A nanobody against a YCII-related domain protein from Dothideomycetes

The surface that this nanobody covered was a helical stretch of the target, where nonpolar side chains lay among charged ones, together with a nearby loop and the end of the chain. The target was a YCII-related domain-containing protein from Dothideomycetes, possibly just one domain of it. All the structures and binding effects described here came from computation, and none from measurement.

The target sequence: MAAKNEWLVLMKDKPNSLEARMKVRPQHLEALKPQVEAGHWVFGGATLNAPASEGKLDIDGSCMLGVADTKEEILARLKKDVYATSGVWDIDNVQIIPFKCAIRKPM

The starting nanobody, 117 residues long: QVQLVESGGGLVQSGDSLRLSCTASGRLSSHAENGWYRQAPGKRRELVADIMGGGFTVYADSVKGRFTISRDNTKDTVYLQMNSLKPEDTAVYYCNALDLVTLKSYWGKGTQVTVSS

Predicted structure:
């Protein structure tokens, strides 16, 4: 199997987007399934303004690890996501960082 | 496949309380999240409440302080306690389960809640 590049995605949500995010989150995760099965996304989760142990889950964005040849392929994939098309993600300010994963434990 | 069955809806008066239940059949992973959504006639489906891993909860602004989501893992059942009901809460309420291992979401068929003034 030929190796492909890994890209760490750090994505902020737009202000006041929590209700919109939760509304479409089932659609978002279902659409990710074929990409996860193909190995294109290898982890993902919400970023928080504060640790969850402080009594609430204050979501401010997403973090994902993607596999693609180029940064441009990652961005195109992100732009098609329902979080991008529904105004949840601040896509214009996304960080896509070349990455080399050393340790990853399954859920 | 997982099937979700809601119960507990009905017709009540403004100020009353109701408790909705959602029981899952089939196997969800230990990394499942549950939620309640609602849809009024002519309106889009909207989030009411979500309960995530670790027991963390998220509520729509319109229901904060009045509604409480909870989960009983021994019964595979998620509850929505609805207090101080208003006519604006009238809707079909849908239960949702999101399995984060399989990335599959499941929806119940809904239960009607009608709040008269």
């Amino acid at each position: 199997m030929a190796a492909k590049n890994e890209w760490l995605v750090l994505m902020k949500d737009k202000p006041n987007s929590l209700e919109a995010r939760m509304k479409v989150r089932p659609q978002h995760l279902e659409a990710l399934k074929p990409q996860v099965e193909a190995g294109h996304w290898v982890f993902g989760g919400a970023t928080l303004n504060a640790p969850a142990s402080e009594g609430k889950l204050d979501i401010d964005g997403s973090c994902m690890l993607g596999v693609a040849d180029t940064k441009e392929e990652i961005l195109a994939r992100l732009k098609k996501d329902v979080y991008a098309t529904s105004g949840v993600w601040d896509i214009d300010n996304v960080q896509i960082i070349p990455f080399k994963c050393a340790i990853r434990k399954p859920m | 496949q997982v099937q979700l069955v809601e119960s507990g809806g009905g017709l009540v008066q403004s100020g009353d309380s109701l408790r909705l239940s959602c029981t899952a059949s089939g196997r969800l992973s230990s990394h499942a999240e549950n939620g309640w959504y609602r849809q009024a006639p002519g309106k889009r489906r909207e989030l009411v409440a979500d309960i995530m891993g670790g027991g963390f909860t998220v509520y729509a602004d319109s229901v904060k302080g009045r509604f409480t989501i909870s989960r009983d893992n021994t019964k595979d059942t998620v509850y929505l306690q609805m207090n101080s009901l208003k006519p604006e809460d009238t809707a079909v309420y849908y239960c949702n389960a999101l399995d984060l291992v399989t990335l599959k979401s499941y929806w119940g068929k809904g239960t009607q809640v009608t709040v008269s003034s």

Numbering runs sequentially along each chain, with no antibody scheme. At the start, the binder's L47, D50, M52 and V58 gathered around the target's M22, while its E33 formed a salt bridge with the target's R25. CDR3 lay along the target from P26 to V36. Each round altered the current lead, the best design up to that point.

Round 1. The first change was L to W at position 98, in CDR3, where the leucine rested against the target's P26 and L29. The variant ranked worse. It could not be placed on the target with confidence, so its contacts were unknown, but the large, rigid indole may have been too much for this spot.

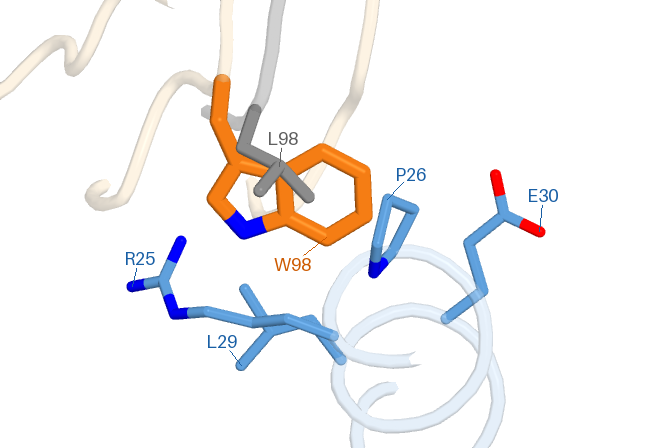
L to W at position 98 near the target's P26 and L29, with the old side chain gray, the new one orange and target residues blue. Only one of the repeated predictions is pictured each time, with dashes for its possible hydrogen bonds; the text goes by what most predictions agree on, which may be fewer bonds.

Round 2. H to Q at position 31, in CDR1, came with L to F at position 98. The histidine had touched the target's last residue, M107, and the leucine its P26 and L29. The predicted effect was negative. No reliable pose emerged, and either change could have been responsible.

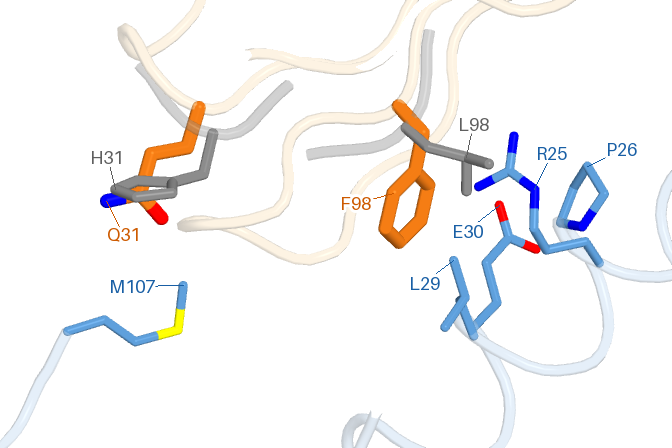
L to F at position 98 and H to Q at position 31, with the target's P26, L29 and M107.

Round 3. L to F at position 98 was now paired with T to R at position 102, also in CDR3. The leucine lay on the target's P26 and L29, while the threonine only grazed its K33. The ranking hardly moved, and the starting design stayed. F98 met the target's L29 and E30, and R102 made a backbone hydrogen bond with K33. Phenylalanine could evidently fit here, although the arginine might have offset a cost.

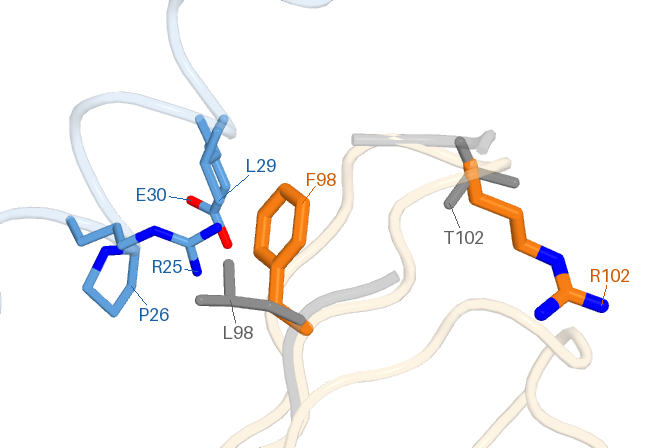
L to F at position 98, beside the target's R25, P26, L29 and E30.

Round 4. Next came V to F at position 58, in CDR2, where the valine sat against the target's L18 and M22. This design ranked better and became the current lead. The phenylalanine touched the same residues, and its broad ring probably covered their nonpolar surface more fully. Elsewhere, the binder's L98 lost contact with the target's P26, and its S105 loosened from E30.

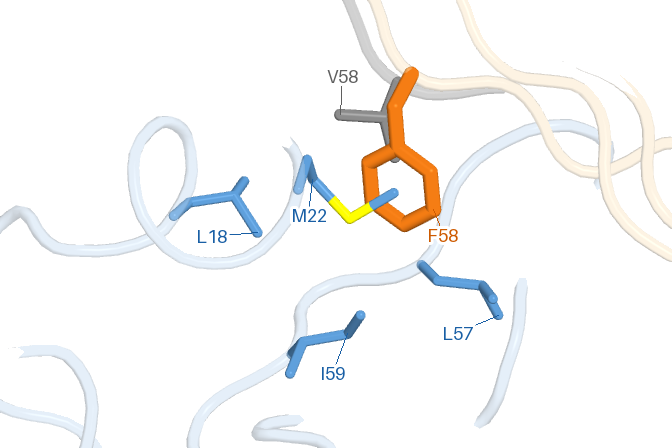
V to F at position 58, with the target's L18, M22 and L57.

Round 5. H to Y at position 31 was combined with L to I at position 98. The histidine contacted the target's M107, and the leucine by now only its L29. The pair ranked about level with the current lead and was not kept. Y31 stayed on M107, and I98 reached both P26 and L29. Both replacements resembled the old side chains, which may explain why so little changed.

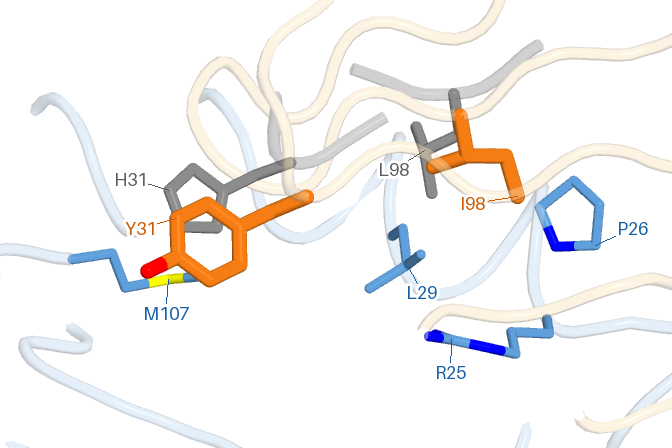
L to I at position 98 and H to Y at position 31, with the target's P26, L29 and M107.

Round 6. Here the changes were H to N at position 31, next to the target's M107, and L to D at position 103, where the CDR3 leucine leaned on the target's K33 and V36. The variant ranked far lower. Its pose was uncertain. Aspartate is costly to bury against a valine and the hydrocarbon stem of a lysine, so it was a plausible culprit, though the asparagine could have contributed.

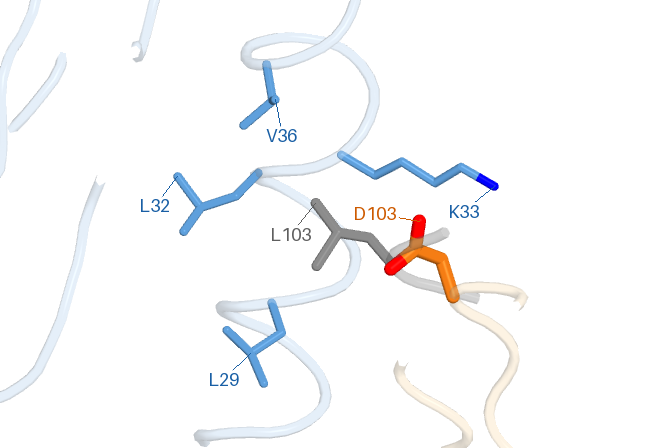
L to D at position 103, near the target's L29, L32, K33 and V36.

Round 7. Two CDR2 residues changed together, F to W at position 56 and F to L at position 58. F56 had nestled against the target's A52, G55, K56 and L57, and F58 against its L18 and M22. The predicted effect was strongly negative, with no trustworthy pose. Tryptophan may have crowded the target's loop, leucine may have left the helix less covered, or both.

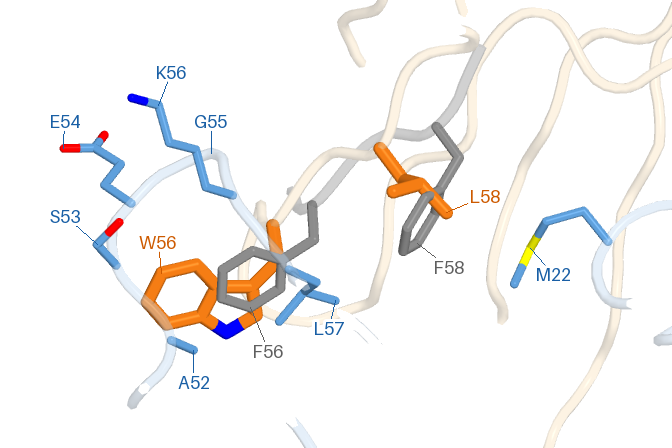
F to W at position 56 and F to L at position 58, with the target's M22 and residues A52 to L57.

Round 8. In CDR3, L to P at position 103 accompanied S to D at position 105. The leucine lay on the target's K33 and V36, and the serine just brushed its E30. This pair ranked far worse and gave no dependable structure of the complex. Proline could have distorted the loop, and aspartate would have brought a negative charge toward E30.

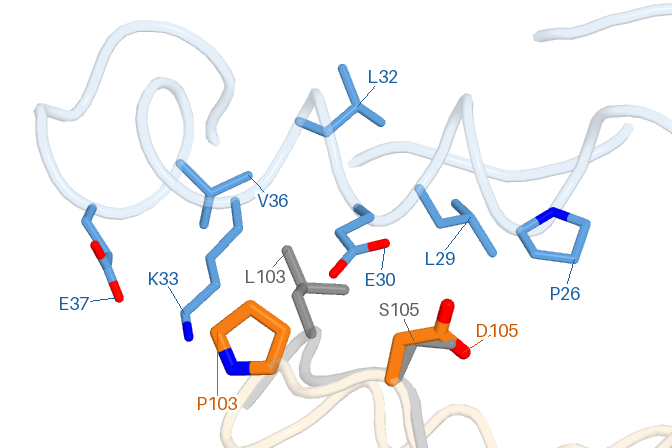
L to P at position 103 and S to D at position 105, laid onto the earlier design's pose near the target's E30, K33 and V36.

Round 9. The same positions took L to E at position 103 and S to H at position 105, again replacing the leucine on the target's K33 and V36 and the serine near its E30. The design ranked much lower, and its placement was unclear. Glutamate might in principle have paired with K33, but losing the nonpolar contact probably mattered more. The histidine's share remained unknown.

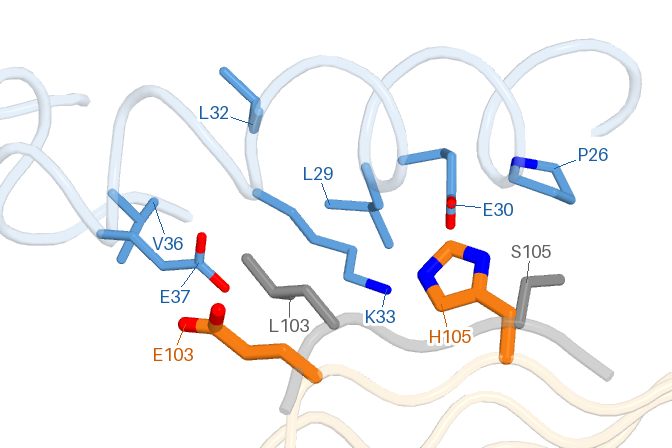
L to E at position 103 and S to H at position 105, with the target's E30, K33 and V36.

Round 10. F to L at position 58 was then made alone, removing the ring from the target's L18 and M22. It ranked worse. The leucine touched M22 and L57 but missed L18. The binder's F56 also lost the target's K56, and its R44 came near the like-charged K23. With both valine and leucine below phenylalanine, this site seemed to need a broad side chain as well as a nonpolar one.

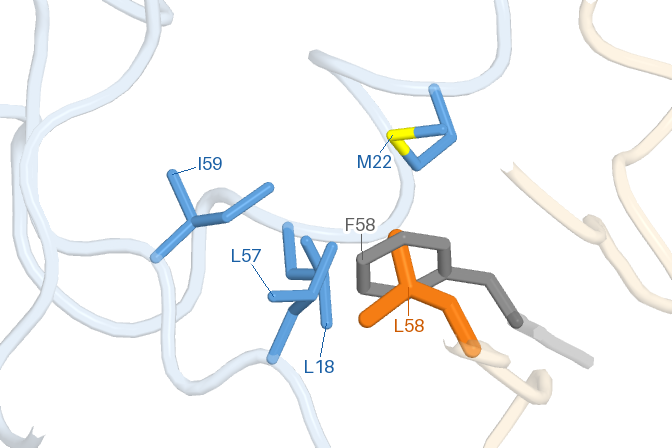
F to L at position 58, beside the target's L18, M22 and L57.

Round 11. F to L at position 56 replaced the ring that touched the target's A52, G55, K56 and L57. The predicted effect was about neutral, and the current lead stood. Leucine kept all those partners except A52, while the binder's Y37 slipped off the target's P26. A nonpolar side chain apparently sufficed here, even without a ring.

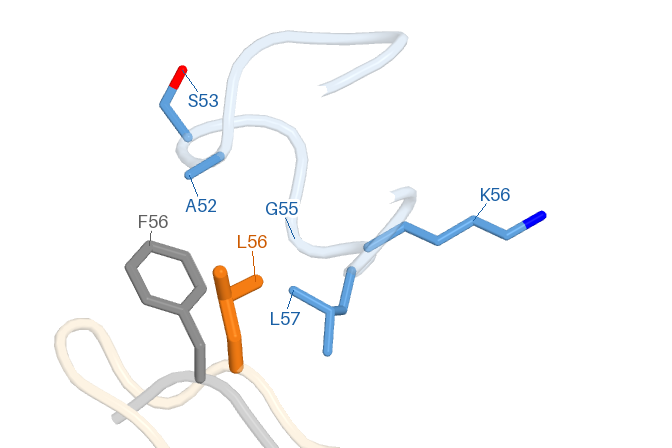
F to L at position 56, with the target's A52, G55, K56 and L57.

Round 12. D to E at position 50, in CDR2, came with L to N at position 103. The aspartate adjoined the target's M22, and the leucine its K33 and V36. The result ranked far worse, without a credible pose. Asparagine carries no charge, so lost nonpolar contact offered an explanation common to every replacement at 103. Still, the longer glutamate could have crowded M22.

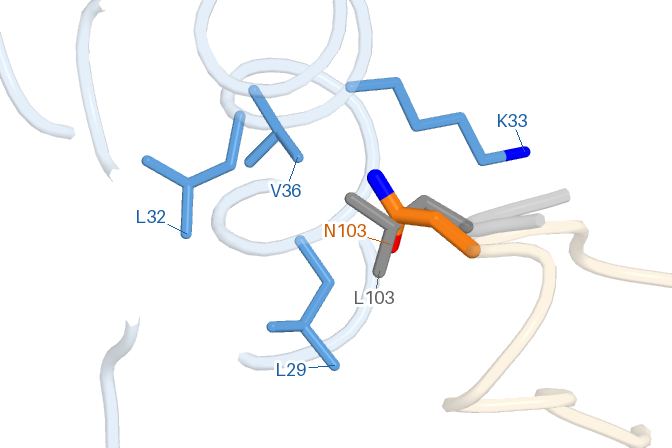
L to N at position 103, near the target's L32, K33 and V36.

Round 13. F to D at position 56 was joined by S to K at position 105. The phenylalanine covered the target's A52 and its G55 to L57 loop, and the serine lightly touched its E30. The predicted effect was sharply negative. Although each new charge had an opposite one nearby, no convincing pose formed. Stripping the nonpolar cover from the loop was a likely cause, but the lysine could not be cleared.

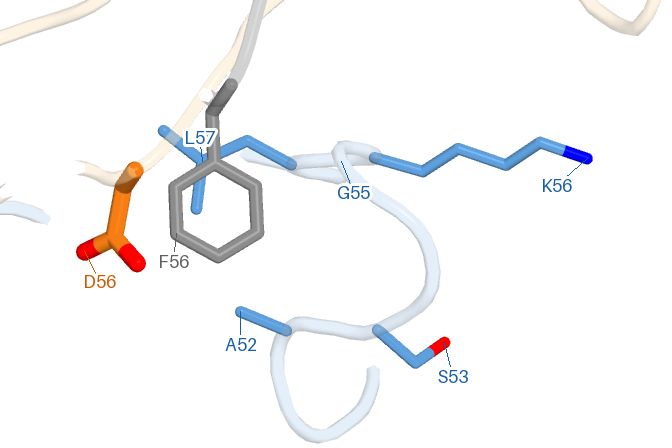
F to D at position 56, with the target's A52, G55, K56 and L57.

Round 14. H to W at position 31 enlarged the ring beside the target's M107. The variant ranked much the same and was set aside. Tryptophan kept that contact, and the binder's Y37 lost the target's P26. The extra ring surface seemed to find little more to cover at the chain's end.

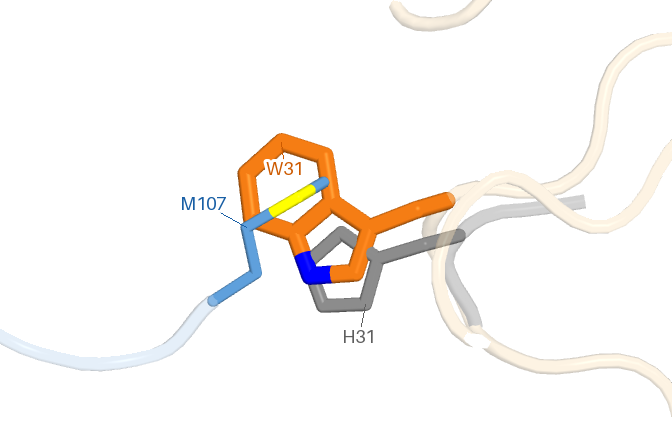
H to W at position 31, next to the target's M107.

Round 15. E to D at position 33, in CDR1, came with S to T at position 105. The glutamate formed the salt bridge with the target's R25, and the serine skimmed its E30. The design ranked neither clearly higher nor lower, so the current lead remained. D33 preserved the bridge, and T105 only brushed the target's P26 and E30. Keeping the chemistry at both sites probably kept the ranking.

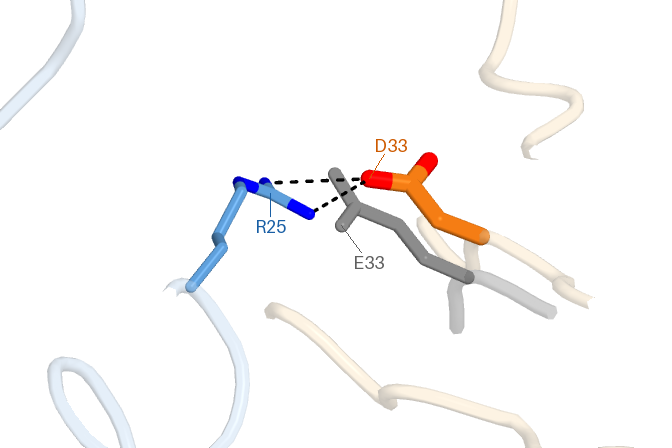
E to D at position 33, with the target's R25.

Round 16. H to R at position 31 was paired with T to K at position 102. The histidine touched the target's M107, and the threonine made only glancing contact with its K33. The predicted effect was positive, and both changes entered the current lead. R31 stayed against M107, and K102 made a backbone hydrogen bond with K33. The binder's Y37 traded the target's P26 for contact with K23 and a hydrogen bond to the M22 backbone, while its L98 regained P26. The interface may have settled more favorably as a whole, but neither change could be credited alone.

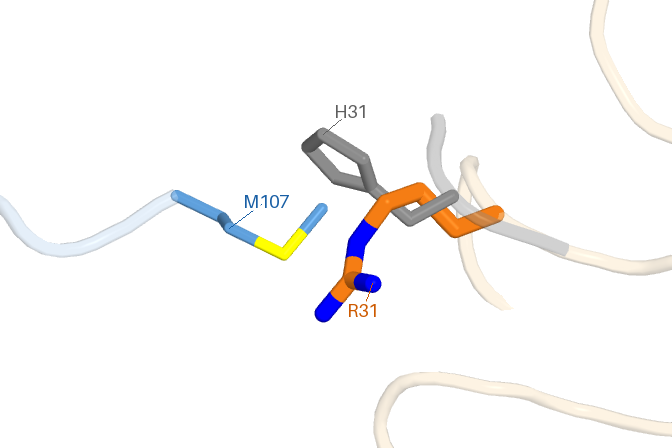
H to R at position 31, beside the target's M107.

Round 17. M to L at position 52, in CDR2, came with N to L at position 96, at the base of CDR3. The methionine lay against the target's M22 and L57, and the asparagine scarcely reached its P26. This design ranked higher, and both changes were carried forward. L52 kept M22 but gave up L57, and L96 rested on P26. Leucine plausibly suited the nonpolar proline ring better than an amide did, although the two changes were never separated.

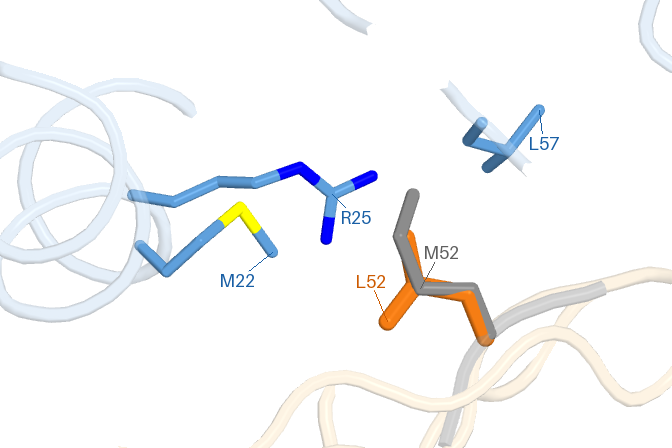
M to L at position 52, with the target's M22, R25 and L57.

That design was the best overall. It carried R31, L52, F58, L96 and K102, ranked far better than the start, and had a confidently predicted interface.

The final sequence: QVQLVESGGGLVQSGDSLRLSCTASGRLSSRAENGWYRQAPGKRRELVADILGGGFTFYADSVKGRFTISRDNTKDTVYLQMNSLKPEDTAVYYCLALDLVKLKSYWGKGTQVTVSS

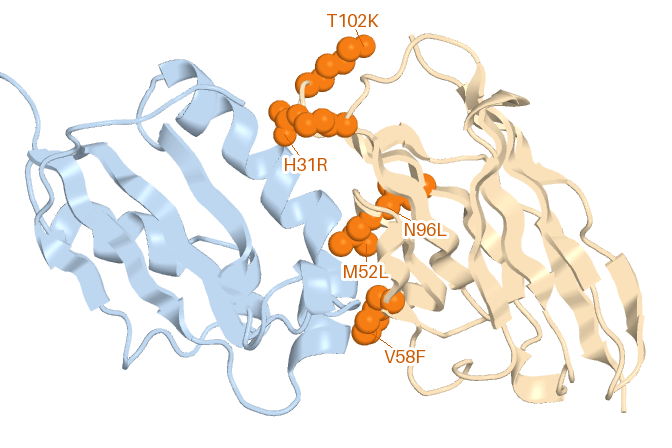
The final complex, with the target pale blue, the binder pale orange and side chains that differ from the start as orange spheres.

For this target, the predictions favored nonpolar cover along the helical surface. The clearest preference was phenylalanine at binder position 58, over the target's L18 and M22, with the binder's L47 and L52 also on M22. Binder position 56 accepted phenylalanine or leucine against the target's loop. In CDR3, the favored design placed leucines at 96 and 98 over the target's P26 and L29, and at 103 against its K33 and V36.

Polar contacts completed the modelled interface. An acid at binder position 33 paired with the target's R25, the binder's Y37 bonded to the backbone of M22 and K23, and a small hydroxyl side chain at 105 sat by the target's E30. Arginine at 31 and lysine at 102 were favored as a pair.

The predictions argued against tryptophan at binder position 98 and smaller aliphatic side chains at 58. They also discouraged polar residues or proline at 103, aspartate or tryptophan at 56, and charged or bulky residues at 105, though those appeared only alongside other changes. A nearby charge on the target was not reason enough to give up a nonpolar contact.